A leucine in a loop of the target, a manganese ABC transporter ATP-binding protein from Pseudomonadota, is the landmark of this site: the second and third helices of a 92-residue minibinder both rest against it. All structures and binding outcomes described here come from computation rather than experiment.

Target sequence: MTAPVPPAAGPAVRLQGVGLQLGATRILQGIDWQVQPGQVHALVGPNGCGKSSLIKTVLGLMPHEGQVTLHWPGAAPGVLAYVPQAIECDRTLPMTVQDFMACMLQTRPLYWGIRRSVRERIAAALAQVGMAHKASRRMGDLSGGERQRVLLAQSLVPPAQLVLLDEPMAALDQAGIAVFESLLAAWRQARATVLWVEHDLGAVRRLADHVTALRQGRLLWSRPPAALHDAEVVLQLFARRGPASEQADGNTDTDTETAAHSAARAPAHPPAEELAA

Starting binder sequence: MKLLKEYEKRFKALEEIYEALKKAKKKGFNADLAYQAFFSRIAQQAVQVEGRKNYLKENPSEENKKEYKELKKLKKKILKLFEEFLKLYFKK

Here is the predicted structure of the unmutated complex.
């Protein structure tokens, strides 16, 4: 007979009137957002619209206005995994893949060694992402795609009930994308709550349970992924961002428009993203 | 109060890691990957403390109100440590 759907292991997430200002720049404004527990929720929108800041605001570390509430299914909150977009590494840094993974797991300093149980968990996680053979490689010697696989692997130890993904596929080749898709399926089956920042709407349509669109720091809509089959819905996401030049034929207003676009597209980075990575 | 004591223990460990990061920065070591690990750990604590606070607020009792007050203090310490971490990472 049909087995019942397991209860959610991950939290529900609620944002009420959430705003975020960093310096003179308003990043988020008036966010009211409901995230159902145990589902994959994609967050989409143009670059610089605040997607990364929004998922980081869920962590409660941003100097936000309004309320952020996590409703865990039990009295004890579960485990968070955060997978940032891939970072650049200093090629001279002597930190190995195994060292990096151990920083996430053990409570004692690395110079006292890595406990066998931690080493074994690291090896298992690296195997799941196809990196078992590179545990002793230096992080700086990896390709961007290999580093992204390591960042995915760190999210598997310990198993998480809240997973935050910031463009996790950006550096991956097709084999790496297949690995990511299998991890996403596993999180869904475990009934984790997944918040997934993504620009690839095809992937979102195939893999998400719900889609929320963000534009210019505001929620535009929150719909099932089937809504992404509607071209007008998709076009709303990518309305023009800057003033169009009114210049007639001849030289475009390139220098002025580029400066305005650069200022308006100040990185949607909270300082924490560079620190967390 | 068992979770509170566990969270306080984890916060003390996090402070020790932060002090190690400060020493590495002053010696001129590039510690970007260690900063990523620190963020993951402080984010974990922040999320868990806030989640427990929410549960206690929704399930009031004299014992739970007492624990809630202590977790509010702990959350403030976590946020202060995170602010110091941001200054360390970006400039000062």
């Amino acid at each position: 007979m049909t087995a019942p759907v397991p209860p959610a292991a991950g939290p529900a997430v609620r944002l009420q009137g959430v705003g975020l200002q960093l310096g003179a720049t308003r990043i988020l404004q008036g966010i009211d957002w409901q995230v159902q527990p145990g589902q994959v929720h994609a967050l989409v929108g143009p670059n610089g619209c605040g997607k990364s800041s929004l998922i980081k605001t869920v962590l409660g570390l941003m100097p936000h206005e309004g309320q952020v509430t996590l409703h865990w299914p039990g009295a004890a909150p579960g485990v968070l995994a955060y997978v940032p977009q891939a970072i650049e590494c200093d090629r001279t840094l002597p930190m190995t893949v195994q060292d990096f993974m151990a920083c996430m797991l053990q409570t004692r300093p690395l110079y006292w060694g890595i406990r066998r149980s931690v080493r074994e968990r690291i090896a298992a996680a690296l195997a799941q992402v196809g990196m078992a053979h590179k545990a002793s490689r230096r992080m700086g010697d990896l390709s961007g795609g290999e580093r992204q696989r390591v960042l995915l692997a760190q999210s598997l130890v310990p198993p998480a009930q809240l997973v935050l993904l910031d463009e996790p596929m950006a550096a991956l080749d097709q084999a790496g994308i297949a690995v990511f898709e299998s991890l996403l399926a596993a999180w869904r089956q475990a009934r984790a709550t997944v918040l997934w920042v993504e620009h690839d709407l095809g992937a979102v349509r195939r893999l998400a349970d719900h889609v929320t669109a963000l534009r210019q720091g505001r929620l535009l809509w929150s719909r099932p992924p089937a809504a992404l089959h509607d071209a007008e819905v998709v076009l709303q996401l990518f309305a023009r961002r800057g003033p169009a030049s009114e210049q007639a034929d001849g030289n475009t207003d390139t220098d002025t428009e580029t400066a305005a676009h650069s200022a308006a597209r100040a990185p949607a980075h909270p300082p924490a993203e560079e620190l967390a990575a | 109060m068992k979770l509170l004591k566990e969270y306080e223990k984890r916060f003390k460990a996090l402070e020790e890691i932060y002090e190690a990061l400060k020493k590495a920065k002053k010696k001129g070591f590039n510690a970007d990957l260690a900063y990523q690990a620190f963020f993951s750990r402080i984010a974990q604590q922040a999320v868990q403390v806030e989640g427990r606070k929410n549960y206690l607020k929704e399930n009031p009792s004299e014992e739970n109100k007492k624990e809630y007050k202590e977790l509010k203090k702990l959350k403030k310490k976590i946020l202060k440590l995170f602010e110091e971490f941001l200054k360390l990472y970006f400039k000062k």

That leucine is the target's Leu61. The binder's second helix supplies most of the starting interface, running from a nonpolar patch around the target's Phe100, past Leu61, to a strand carrying the target's Leu70.

## Trial 1: position 50

Changing Glu50 to Ala, in the binder's second helix, improves predicted binding. Neither side chain keeps a steady contact with the target, and elsewhere binder Leu33 loses the target's Met95 while binder Phe90 loses its Leu275. The contacts do not explain the gain, but Ala50 is carried forward.

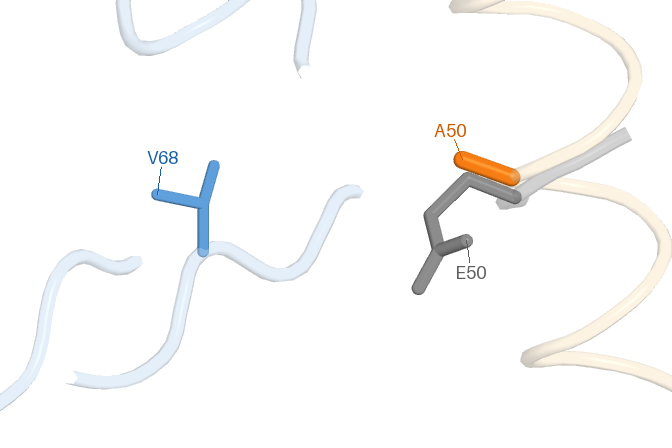
Glu50 to Ala with the target's Val68, showing the old side chain in gray, the new one in orange and the target in blue. Throughout, dashed lines are the polar contacts of just the one model drawn; only those that persist from model to model count as bonds in the text.

## Trial 2: position 82

Phe82 to Gly, in the third helix, brings a large predicted loss and is dropped. The phenylalanine lies against the target's Leu61, whereas the glycine variant cannot be placed reliably on the target. Glycine removes the side chain and also favors helices poorly, so the cause could be lost packing, a less stable helix or both.

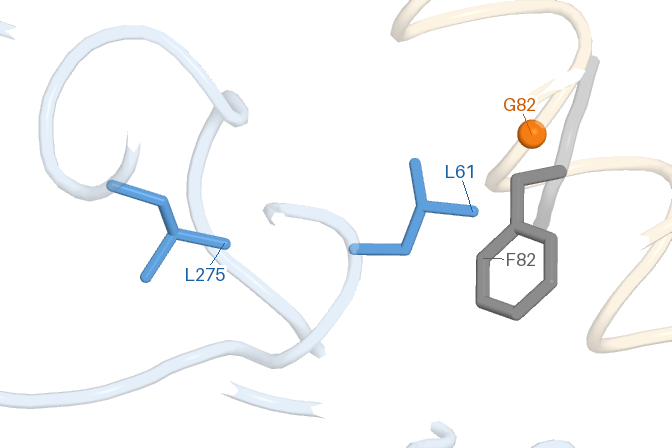
Phe82 to Gly, shown with the target's Leu61 and Leu275.

## Trial 3: positions 39 and 40

With Phe39 to Met and Ser40 to Val, both in the second helix, the design ranks worse. Phe39 nestles among the target's Leu59, Leu61, Tyr82 and Leu275, while methionine only grazes its Lys56, Leu61 and Tyr82. Val40 keeps the serine's contact with the target's Met104 and adds its Pro84, and new hydrogen bonds to the target backbone appear elsewhere. Losing the broad aromatic ring plausibly outweighs these additions, though the two substitutions are not tested separately. Neither is kept.

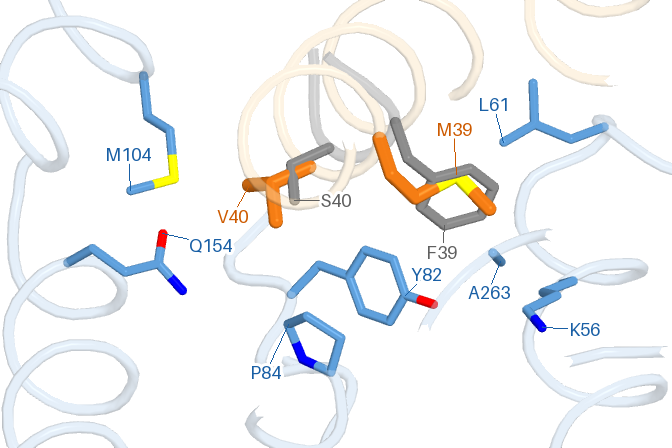
Phe39 to Met and Ser40 to Val, with target residues including Leu61, Tyr82, Pro84 and Met104.

## Trial 4: positions 32 and 36

Asp32 to Gln and Gln36 to Leu, early in the second helix, are together expected to help. Position 32 only skims the target before and after. At position 36, a loosely engaged glutamine gives way to a leucine that sits against the target's Pro84 and Phe100, and binder Leu33 regains the target's Met95. Matching a nonpolar side chain to a nonpolar surface is the likelier explanation, although the gain belongs to the pair. Both join the best design so far.

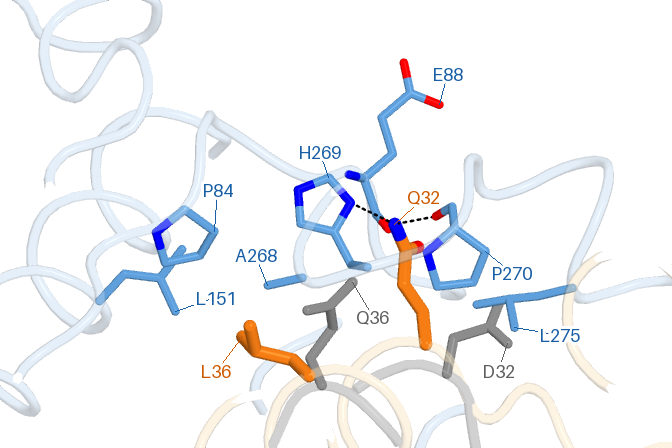
Gln36 to Leu and Asp32 to Gln, with target residues including Pro84, Glu88 and His269.

## Trial 5: position 51

Gly51 to Met is predicted to impair binding severely. This second-helix glycine lies just within reach of the target's Leu70, Trp72 and Pro77, and with methionine no dependable model of the complex emerges. A light contact need not mean spare room: the helix probably passes too close to the target for a long side chain. Gly51 stays.

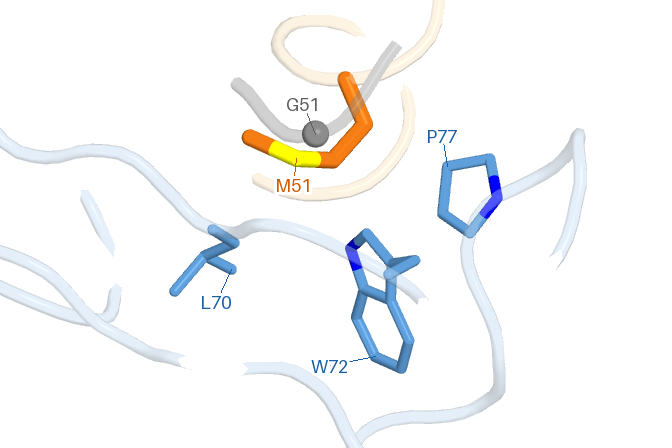
Gly51 to Met beside the target's Leu70, Trp72 and Pro77.

## Trial 6: position 44

Predicted binding is greatly reduced by Gln44 to Leu, midway along the second helix. The glutamine rests on the target's Val79 and Leu80 and hydrogen-bonds to the backbone of the latter; the leucine variant's placement is uncertain. Leucine is similar in size but its side chain cannot hydrogen-bond, so it may leave a backbone group on this strand without a partner. Gln44 is retained.

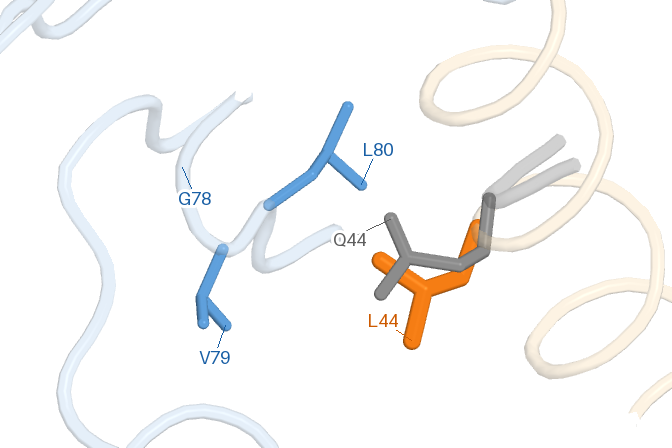
Gln44 to Leu with the target's Gly78, Val79 and Leu80.

## Trial 7: positions 33 and 54

Leu33 to Phe and Asn54 to Gln, toward opposite ends of the second helix, give a predicted gain. Phe33 keeps the leucine's contacts with the target's Cys89, Leu93, Met95, Phe100 and Met139, and also reaches its Ile87. Gln54 stays on the target's Thr69 but trades a hydrogen bond to the backbone of its Leu70 for packing against its His71.

Elsewhere, binder Leu36 and Ala37 pick up the target's Met104, while binder Phe39 loses the target's Leu61. The larger ring may fill the nonpolar patch more fully, but its share of the gain is not isolated. Both substitutions are carried forward.

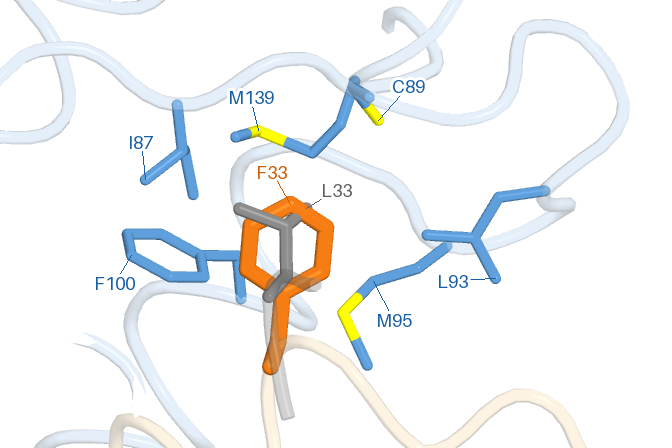
Leu33 to Phe among the target's Ile87, Cys89, Leu93, Met95, Phe100 and Met139.

## Trial 8: position 41

Arg41 to Tyr, in the second helix, leaves predicted binding essentially unchanged. Both residues hydrogen-bond to the backbone of the target's Cys103 and Gln106. Tyrosine adds packing against the target's Met104 and Thr107, while binder Gln44 loses a hydrogen bond to the target's Gly78 backbone. These changes may offset each other, or simply matter little. Arg41 stays.

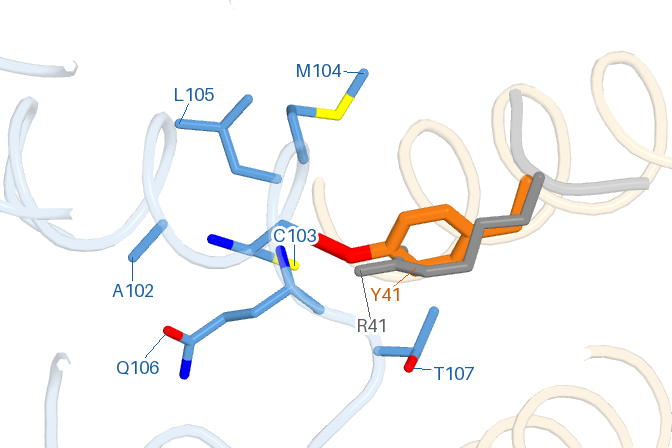
Arg41 to Tyr alongside the target's Ala102 through Thr107.

## Trial 9: position 36

Leu36 to Ala is expected to hurt. Leucine spans the target's Phe100 and Met104, whereas alanine reaches only Phe100. Binder Ala37 also loses the target's Met104, although binder Phe39 gains its Lys56 and Leu61. This single substitution supports the inference that nonpolar bulk is useful at position 36, and the leucine remains.

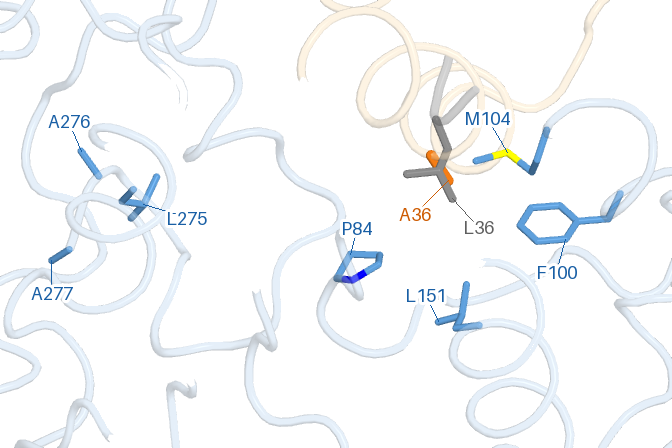
Leu36 to Ala with target residues including Pro84, Phe100, Met104 and Leu151.

## Trial 10: positions 30, 45 and 86

The combination of Asn30 to Asp, Gln45 to Leu and Leu86 to Glu ranks better than the best design so far. In the third helix, Leu86 has no steady partner, but Glu86 forms a salt bridge with the target's Lys56. Position 45, in the second helix, makes no lasting contact either way. In the loop before that helix, Asn30 touches the target's Leu93, whereas Asp30 sits near the target's Asp90, a normally unfavorable pairing of like charges.

The binder also shifts, bringing its Leu36 onto the target's Tyr82 and its Phe39 onto the target's Lys56 and Leu61, while its Ala37 leaves the target's Cys103 and Met104. The salt bridge and new seating may outweigh the repulsion, but no single substitution can take the credit. All three are kept.

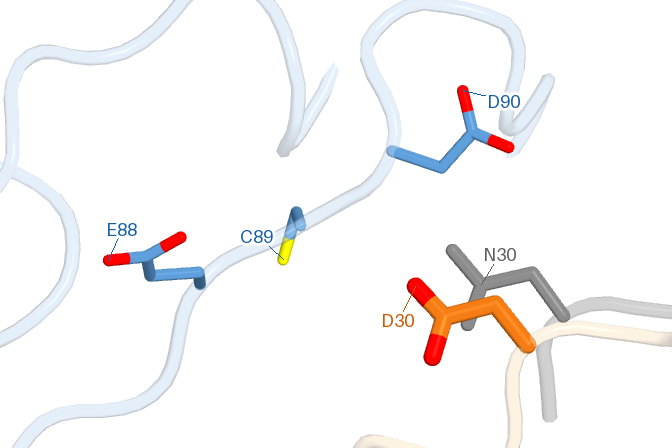
Asn30 to Asp with the target's Glu88, Cys89 and Asp90, the old binder superimposed on the new pose.

## Trial 11: positions 29, 44 and 46

A predicted loss follows from Phe29 to Met, Gln44 to Leu and Ala46 to Gln. In the binder's loop, Met29 gives up the phenylalanine's contact with the target's Leu93. Leu44 still meets the target's Leu80 but lacks the backbone hydrogen bond. Gln46 keeps the alanine's contact with the target's Leu61 and adds a hydrogen bond to its Gly60 backbone. The result agrees with the earlier loss for Leu44, though it is milder here and the other substitutions may contribute in either direction. None is adopted.

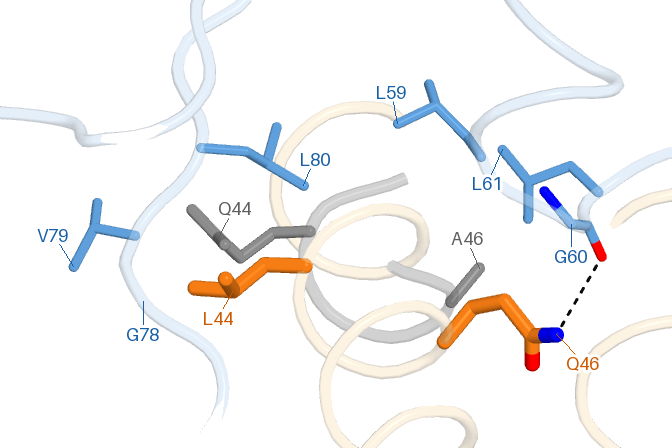
Gln44 to Leu and Ala46 to Gln with the target's Leu59 through Leu61 and Gly78 through Leu80.

## Trial 12: position 41

Arg41 to Tyr, now made in the shifted binder, ranks about the same as the best design so far. Arginine here hydrogen-bonds to the backbone of the target's Cys103, and tyrosine bonds to that of its Gln106 as well. An extra modelled hydrogen bond need not bring a gain, perhaps because it merely replaces one to water. Arg41 again stays.

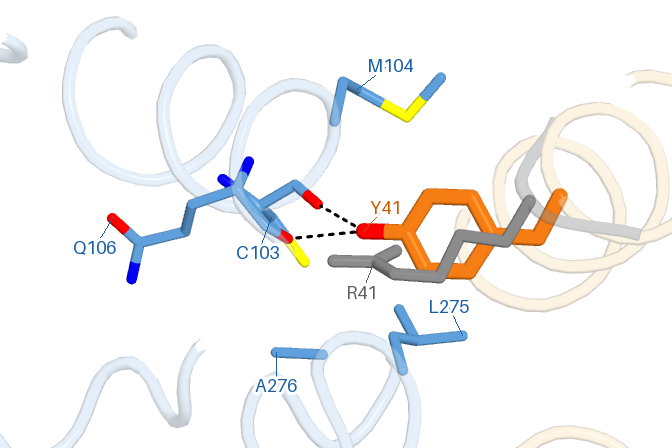
Arg41 to Tyr with target residues including Cys103, Met104 and Gln106.

## Trial 13: positions 40 and 83

Ser40 to Lys with Glu83 to Gln makes no appreciable difference to predicted binding. Where serine only brushes the target's Tyr82 and Met104, lysine lies along that methionine and hydrogen-bonds to the target's Gln154. Position 83, in the third helix, goes from no steady contact to a faint one with the target's Pro63. Meanwhile, binder Val47 loses its backbone hydrogen bond with the target's Leu59, which may cancel any benefit. Neither substitution is kept.

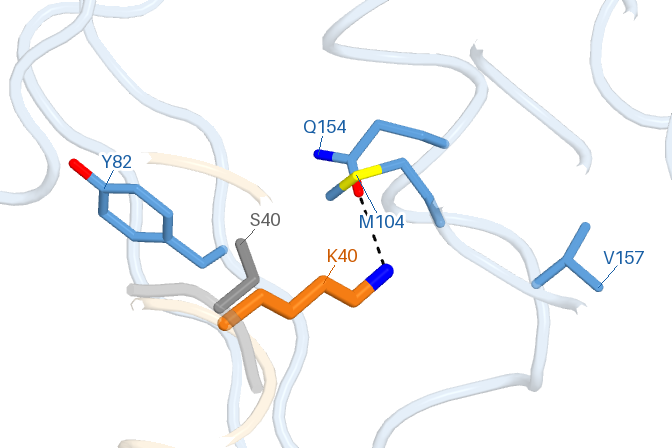
Ser40 to Lys with the target's Tyr82, Met104, Gln154 and Val157.

## Trial 14: positions 33 and 44

With Phe33 to Lys and Gln44 to Arg, the design ranks far worse. Phe33 presses against the target's Met95, Phe100 and Cys103, while lysine scarcely reaches that phenylalanine. Arg44 loses the glutamine's packing and hydrogen bond, keeping only a glancing contact with the target's Leu80. The binder shifts, and its Gln32, Val47 and Gln48 lose hydrogen bonds to the target backbone. A charge probably suits the nonpolar patch poorly, and arginine may be too long to replace the glutamine; either could dominate. Both are discarded.

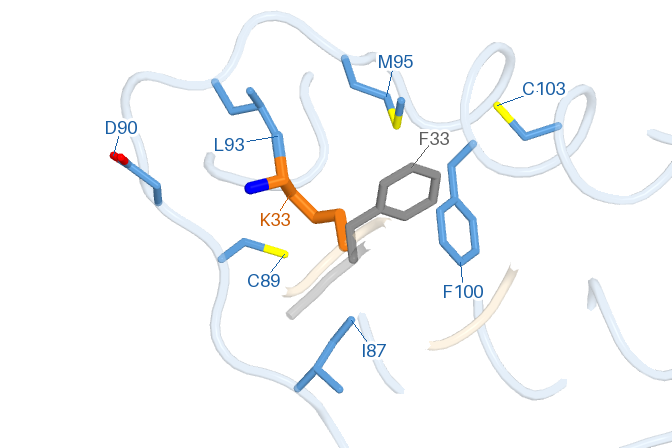
Phe33 to Lys with target residues including Leu93, Met95, Phe100 and Cys103.

## The best design and what the target favors

The best design overall comes from trial 10. It ranks far better than the start, and its interface is predicted with confidence. It carries Asn30 to Asp, Asp32 to Gln, Leu33 to Phe, Gln36 to Leu, Gln45 to Leu, Glu50 to Ala, Asn54 to Gln and Leu86 to Glu.

Final binder sequence: MKLLKEYEKRFKALEEIYEALKKAKKKGFDAQFAYLAFFSRIAQLAVQVAGRKQYLKENPSEENKKEYKELKKLKKKILKLFEEFEKLYFKK

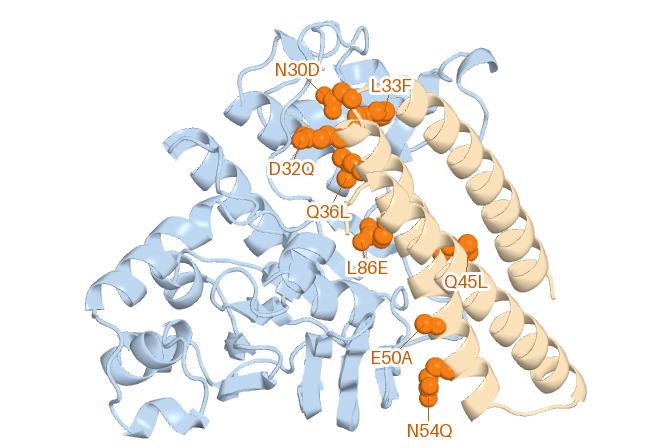
The whole final complex, with the target in pale blue, the binder in pale orange and side chains that differ from the start as orange spheres.

The predictions favor large nonpolar side chains in two places: binder Phe33 and Leu36 on the patch around the target's Phe100, and binder Phe39 and Phe82 around the target's Leu61. Single substitutions support positions 36 and 82, while the evidence for 33 and 39 comes from combined changes. Among polar contacts, the predictions favor a glutamine at binder position 44, bonded to the target's Leu80 backbone, and more tentatively a glutamate at 86, facing the target's Lys56. Extra contacts from binder positions 40 and 41 bring no predicted gain in the variants tried.

The binder changes that the predictions argue against are trimming the nonpolar side chains at 36 and 82, replacing Gln44 with leucine and crowding position 51 with a long side chain. Removing the ring at 39, or placing positive charges at 33 and 44, is probably best avoided too.